Q: The target is an Abi-like protein: MTKTATTIDEQIDLLKERGLTIQDEHKAREILLDIGYYRLGFYLFPFEKSFPNLSNRTHDYFPGATFEDAVNLYYFDFDLRLLLLRYLTRIEIAFCTALVYNLSNKYNSNSGYSENS

The starting minibinder is: MFPLFLFFLSIMKKDGKSPKEVAIEPVKILAKFADSEDTEALEEVKKVLSKYEEGVEALEILVKRYS

Predicted structure:
């Protein structure tokens, strides 16, 4: 069983041991507290030497990989995802509205009665 | 929770498109289905791209490594 770093200092030490450059360690501590080591892991993964292999992960980073690159990728991805979610929500609402409308009209047609027919 | 950059890496590697070209397409597609103005969607994507130029550069680093 692989031991996981639990404190911010342990997380930073582990990343550096694996070959990641951290240009601003004070800021990195703040970012790790705010975002979380696990969530940032998704954005650190592509900088591993073994990427995209999941079966042979060594967790070592390629030369020149920086913590800041992963963080910048995270912020970009985060805001782009929010933008897409806004449009997805509009589509979901329109779909549900159309579904209810069509089901209501189908049942009214099948009943065969109206006061004016 | 769903990282878009993995999708972008795949498209950039396969089609040779820039990060800016790839990021615009999903927003344009969804805006059309949401019956939204293309110009509005394009401007919003441009704002994200310009705000996060360093994130776009990080993505370009990855593309160069895996191309």
């Amino acid at each position: 069983m692989t031991k996981t770093a639990t404190t911010i200092d342990e997380q930073i030490d582990l990343l550096k041991e694996r070959g990641l450059t951290i240009q601003d360690e004070h800021k990195a501590r703040e970012i790790l507290l705010d975002i979380g080591y696990y969530r940032l892991g998704f954005y650190l993964f592509p900088f591993e030497k073994s990427f995209p292999n999941l079966s042979n992960r060594t967790h070592d980073y390629f030369p020149g990989a920086t913590f800041e690159d992963a963080v910048n990728l995270y912020y970009f991805d985060f805001d782009l995802r929010l933008l897409l979610l806004r449009y997805l929500t509009r589509i979901e609402i329109a779909f549900c509205t159309a579904l209810v409308y069509n089901l209501s009209n189908k049942y009214n047609s099948n009943s065969g009665y109206s006061e004016n027919s | 929770m769903f990282p878009l950059f993995l999708f972008f890496l795949s498209i950039m590697k396969k089609d040779g498109k820039s990060p800016k070209e790839v990021a615009i397409e999903p927003v344009k597609i969804l805006a059309k289905f949401a019956d939204s103005e293309d110009t509005e969607a394009l401007e919003e994507v441009k704002k994200v791209l310009s705000k996060y130029e360093e994130g776009v550069e990080a993505l370009e680093i990855l593309v160069k490594r895996y191309s």

How does it sit?

A: All structures and outcomes here are computed, with nothing measured experimentally. The binder's four helices cover a largely helical surface. Binder F5 lies against target F42, Y43, P46 and L73, while binder V48, L49, Y52 and V56 surround target F76. Binder E44 and K51 form salt bridges with target R86 and D79, respectively.

Q: Binder V48, in helix 3, touches target F76 and L80. Is V48I an upgrade?

A: Yes, a predicted upgrade. Isoleucine keeps both contacts and reaches target L83, so its extra carbon probably fills spare hydrophobic space. This variant becomes the parent sequence, the base for further swaps.

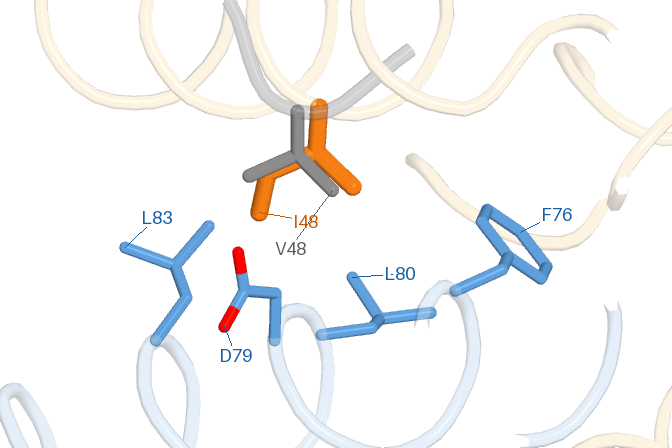
V48I beside target F76, D79, L80 and L83, with the old side chain gray, the new one orange and target residues blue. Dashes in these pictures mark polar contacts in a single prediction; the text counts only contacts that most of the models share.

Q: Binder E54, in helix 4, hydrogen-bonds to target N72. How does E54R change affinity?

A: It is predicted to rise. Arginine still touches target N72, and adds a hydrogen bond to Q23 and a salt bridge with D69. A positive charge likely suits this acidic neighborhood. The parent sequence takes up E54R.

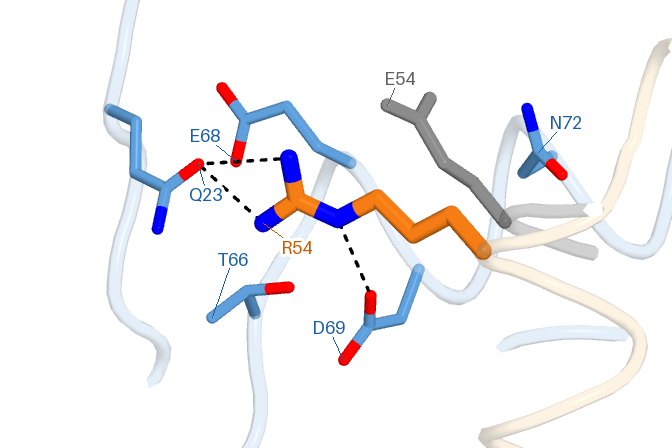
E54R with target Q23, E68, D69 and N72.

Q: Binder L49, in helix 3, rests against target F76. Is binding lost or gained with L49Y?

A: Predicted binding declines. Tyrosine still meets target F76, but binder helix 1 rearranges its contacts, suggesting that the larger ring disturbs the fit.

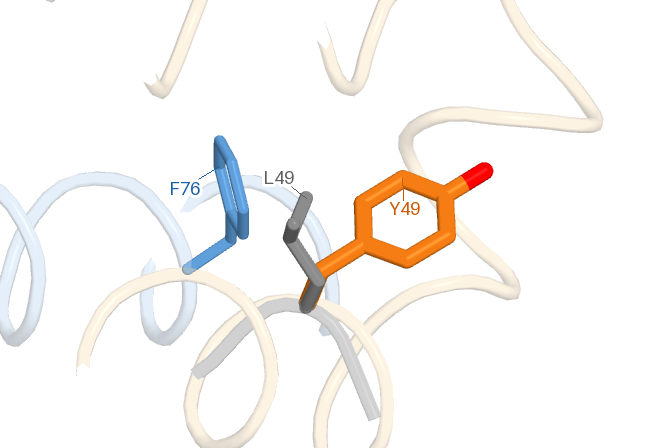
L49Y beside target F76.

Q: Binder Y66, in the tail, now touches target F51 and P52. Is Y66S an upgrade?

A: No, more of a sidegrade in the predictions. Serine makes no lasting target contact, so the ring's contacts seem dispensable. The parent sequence keeps Y66.

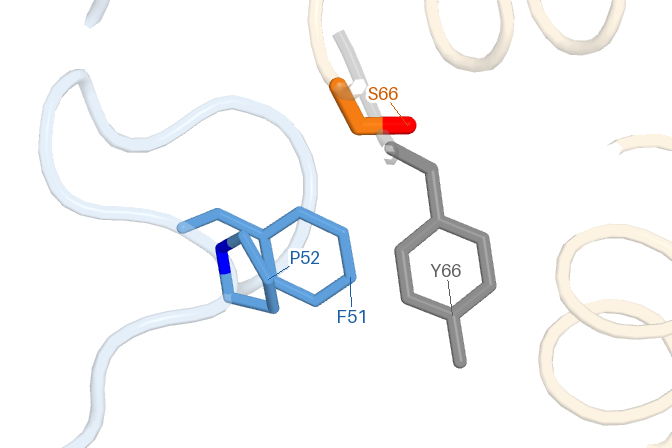
Y66S with target F51 and P52.

Q: Binder E53, in helix 4, only grazes target N72. What does E53D do to affinity?

A: It is expected to stay about the same. Aspartate keeps the charge and the glancing contact, so length probably matters little here. E53 stays.

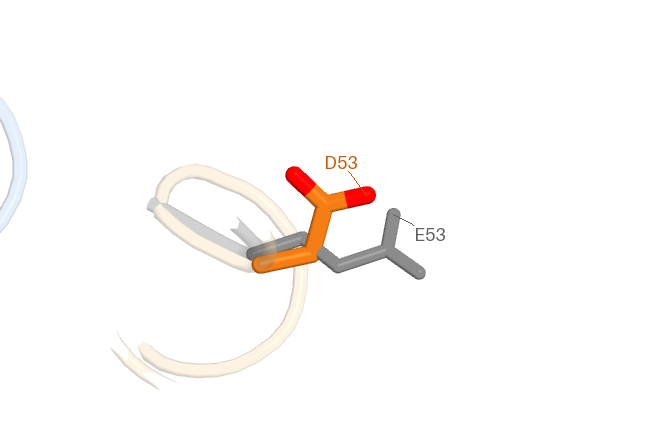
E53D, with no target residue near enough to draw.

Q: Binder loop residue Y52 touches target N72, Y75 and F76 and hydrogen-bonds to D79. Is binding lost or gained with Y52W?

A: Neither, it's predicted to be preserved. Tryptophan retains those partners except N72, while binder R54 loses its bonds to target Q23 and D69. New packing elsewhere may compensate. The swap is not kept.

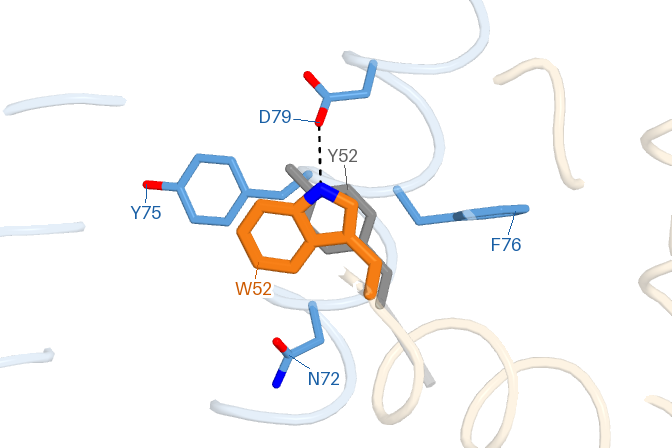
Y52W among target N72, Y75, F76 and D79.

Q: Binder L59, in helix 4, leans on target L73. Is L59A an upgrade?

A: No, a predicted downgrade. Alanine has no consistent target contact, and the contacts of binder helix 1 shift. The shorter side chain probably leaves a gap.

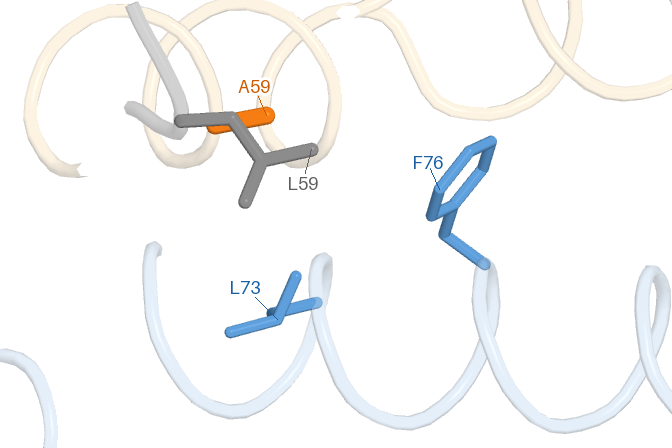
L59A with target L73 and F76.

Q: Binder E44, in helix 3, touches target L83, pairs with R86 and hydrogen-bonds to Y87. How does E44Y change affinity?

A: Predicted affinity falls sharply. Tyrosine touches target L83 and hydrogen-bonds to R86, but a neutral group is apparently a poor replacement for the salt bridge. The bond to target Y87 goes too.

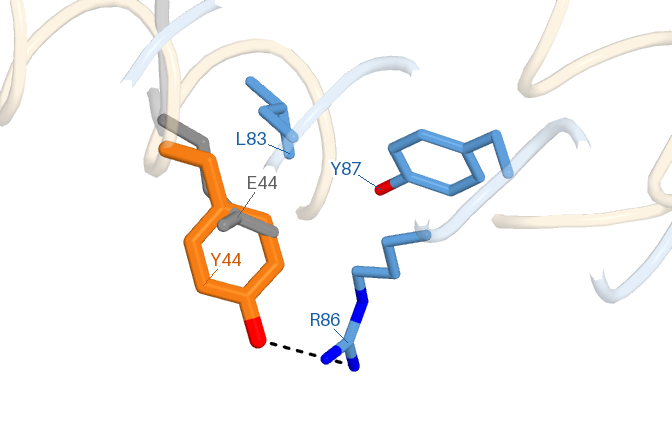
E44Y beside target L83, R86 and Y87.

Q: Binder G55, in helix 4, hydrogen-bonds to target N72 through its backbone. Is binding lost or gained with G55H?

A: Modelled binding declines. Histidine lies against target N72 and hydrogen-bonds to it, yet contacts change as far away as binder helix 1. Making room for the ring may displace the binder.

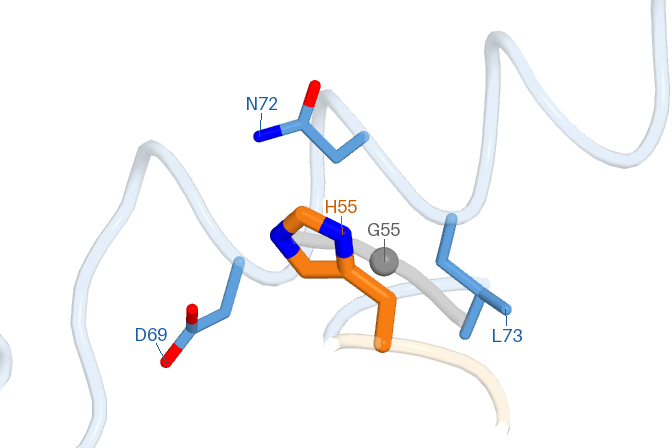
G55H with target D69, N72 and L73.

Q: Back to binder L49, against target F76. Is L49N an upgrade?

A: No, a large predicted downgrade. Asparagine hardly reaches target F76. Together with the tyrosine variant, this suggests a need for a nonpolar side chain of about leucine's size.

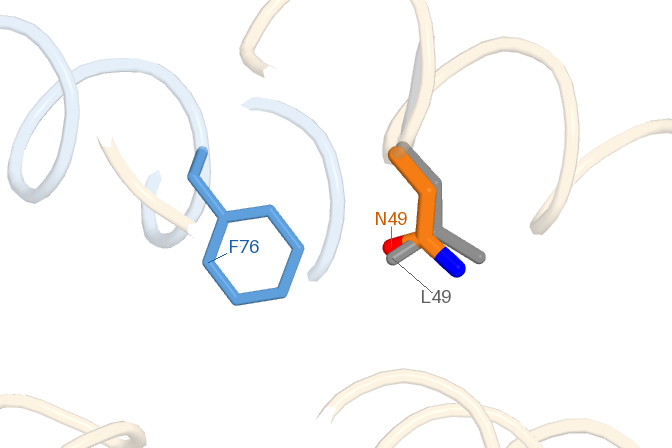
L49N beside target F76.

Q: Binder K51, in helix 3, pairs with target D79. How does K51A change affinity?

A: It is predicted to drop steeply, and no reliable binding arrangement emerges. Alanine cannot form the salt bridge, which may help hold this helix in position.

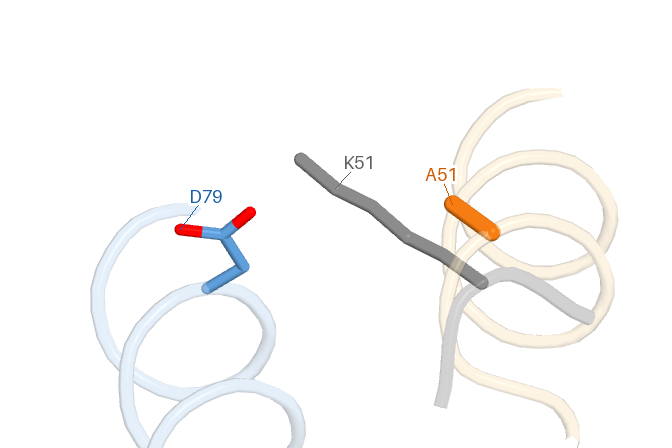
K51A with target D79.

Q: Binder L4, in helix 1, touches target D77, L80 and R81, with a backbone hydrogen bond to D77. Is binding lost or gained with L4E?

A: Computed binding declines. Glutamate gains a salt bridge with target R81 but sits near the negative D77. Repulsion and lost hydrophobic packing probably outweigh the new pairing.

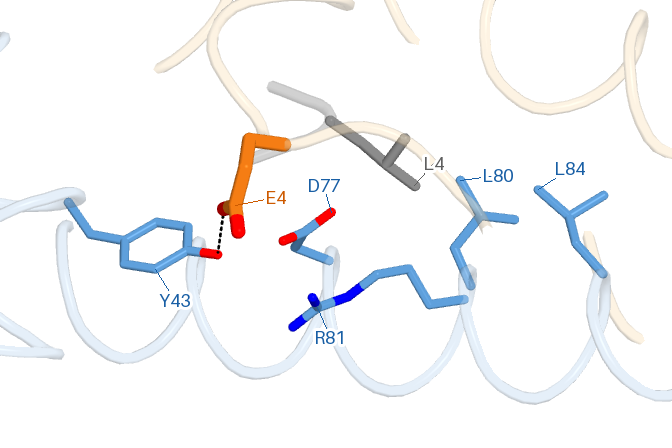
L4E among target D77, L80 and R81.

Q: Binder A31, in helix 2, sits against target Y87. Is A31E an upgrade?

A: No, a major predicted downgrade. The binder cannot be placed with confidence, so its contacts are unknown. A larger, charged group may fit poorly against that ring.

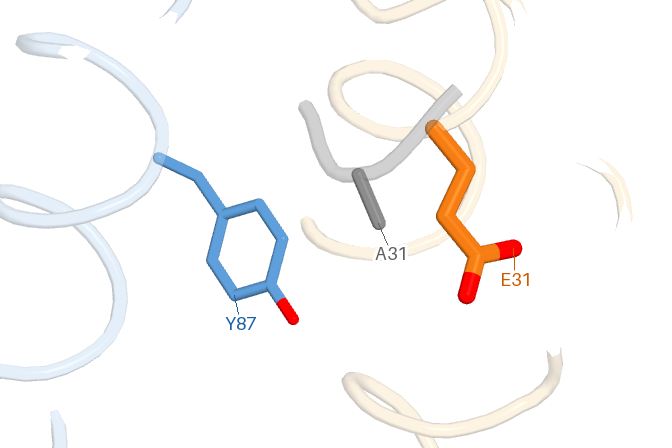
A31E beside target Y87.

Q: At that same contact with target Y87, how does A31L change affinity?

A: It is expected to fall. Leucine still touches target Y87, but binder V27, A34 and S36 each lose a packing contact. Both swaps suggest that space here is limited.

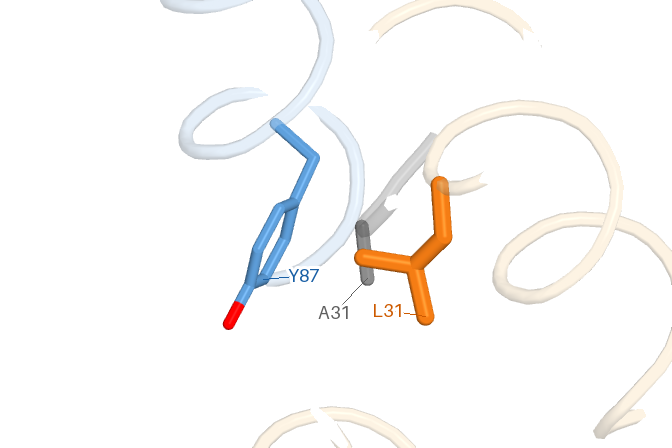
A31L beside target Y87.

Q: Binder R65, in helix 4, touches target F62 and hydrogen-bonds to the backbone of target E48 and K49. Is binding lost or gained with R65L?

A: Predicted binding declines greatly, leaving no trustworthy model of the complex. Leucine's side chain cannot donate those hydrogen bonds, which may anchor this end of the binder.

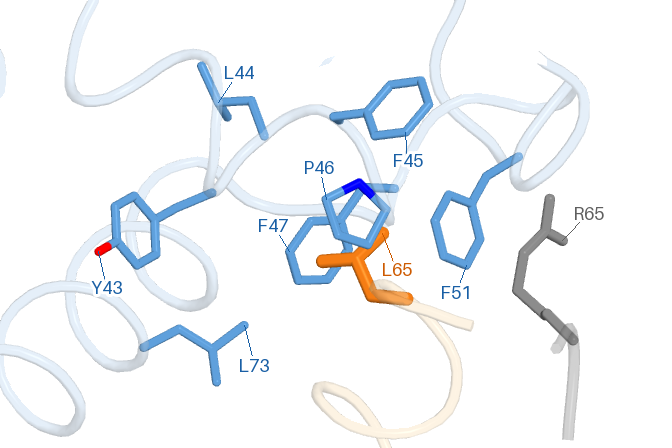
R65L laid onto the parent sequence's pose, with target residues including P46, F47 and F51.

Q: Binder R54 bonds with target Q23 and D69 and touches N72. Is R54I an upgrade?

A: No, a severe predicted downgrade. Isoleucine only brushes target D69 and N72. Since glutamate also trails arginine, both reach and positive charge probably matter.

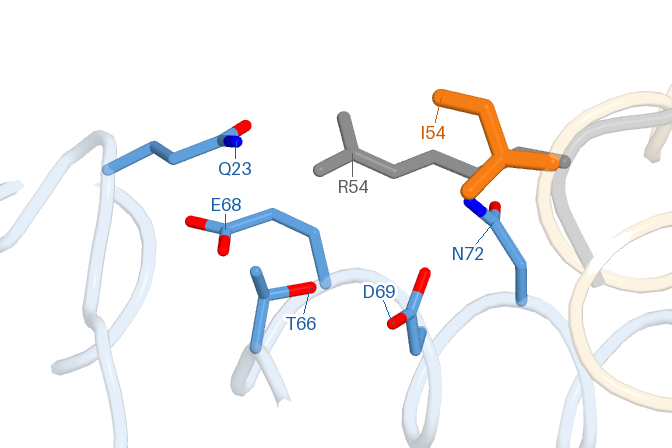
R54I with target Q23, E68, D69 and N72.

Q: Binder F5, in helix 1, nestles among target F42, Y43, P46 and L73. How does F5Y change affinity?

A: It is predicted to rise. Tyrosine keeps those contacts and adds a hydrogen bond to the backbone of target F42, the likely source of the gain. F5Y joins the parent sequence.

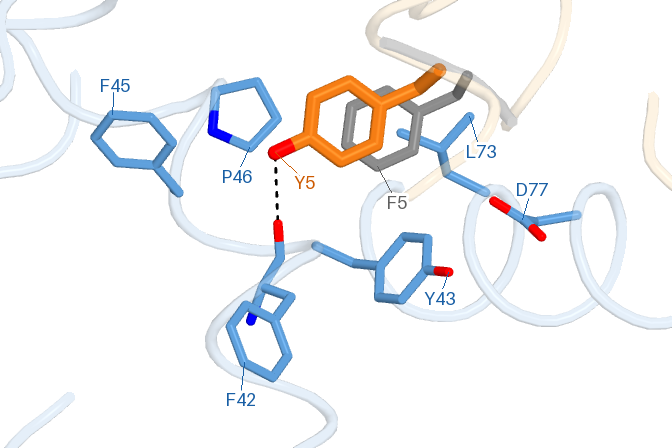
F5Y among target F42, Y43, P46 and L73.

Q: Binder K13, in helix 1, has no persistent target contact. Is binding lost or gained with K13R?

A: Predicted binding declines sharply. Arginine makes no persistent contact either, and the contacts do not explain the result.

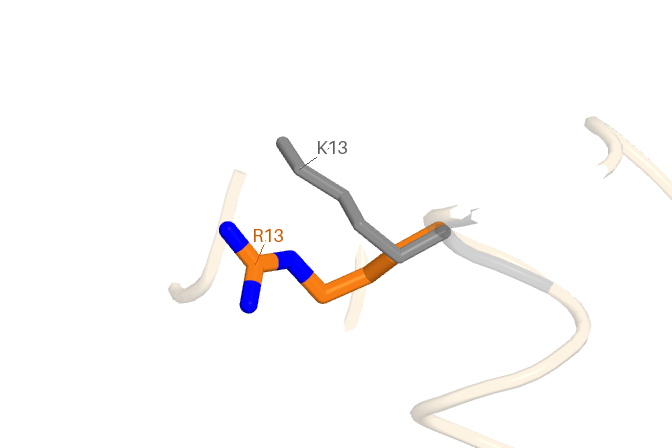
K13R, with no target residue near enough to draw.

Q: Which design comes out best?

A: V48I+E54R+F5Y, which has a confidently modelled interface and is predicted to bind far better than the start: MFPLYLFFLSIMKKDGKSPKEVAIEPVKILAKFADSEDTEALEEVKKILSKYERGVEALEILVKRYS

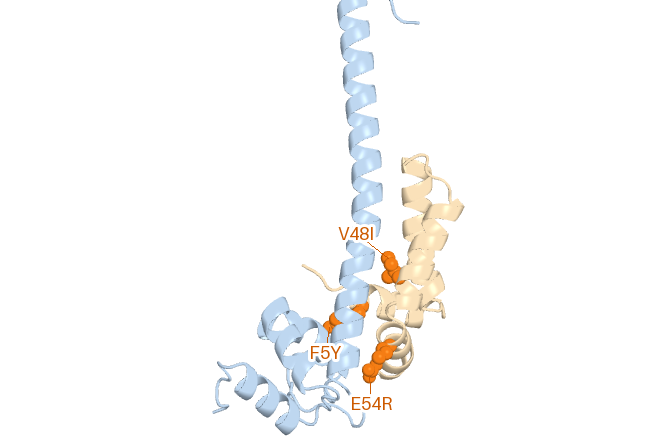
The final complex, with the target pale blue, the binder pale orange and the side chains of V48I+E54R+F5Y as orange spheres.

Q: What does this target want from a binder?

A: The predictions favor closely fitted hydrophobic side chains: binder I48 and L49 around target F76, L59 against target L73, L4 against target L80, and a small A31 against target Y87. At binder position 5, they favor a ring that can also hydrogen-bond to the target backbone.

They also favor matched polar partners, with binder E44, K51 and R54 facing target R86, D79 and D69, respectively, and binder R65 reaching the backbone of a target loop. Binder positions 52, 53 and 66 tolerate the swaps tried.

They argue against removing those charges, adding bulk at binder positions 31 or 55, shrinking 59, making 49 polar or bulky, placing an acid beside target D77, or assuming that a conservative swap such as K13R is harmless.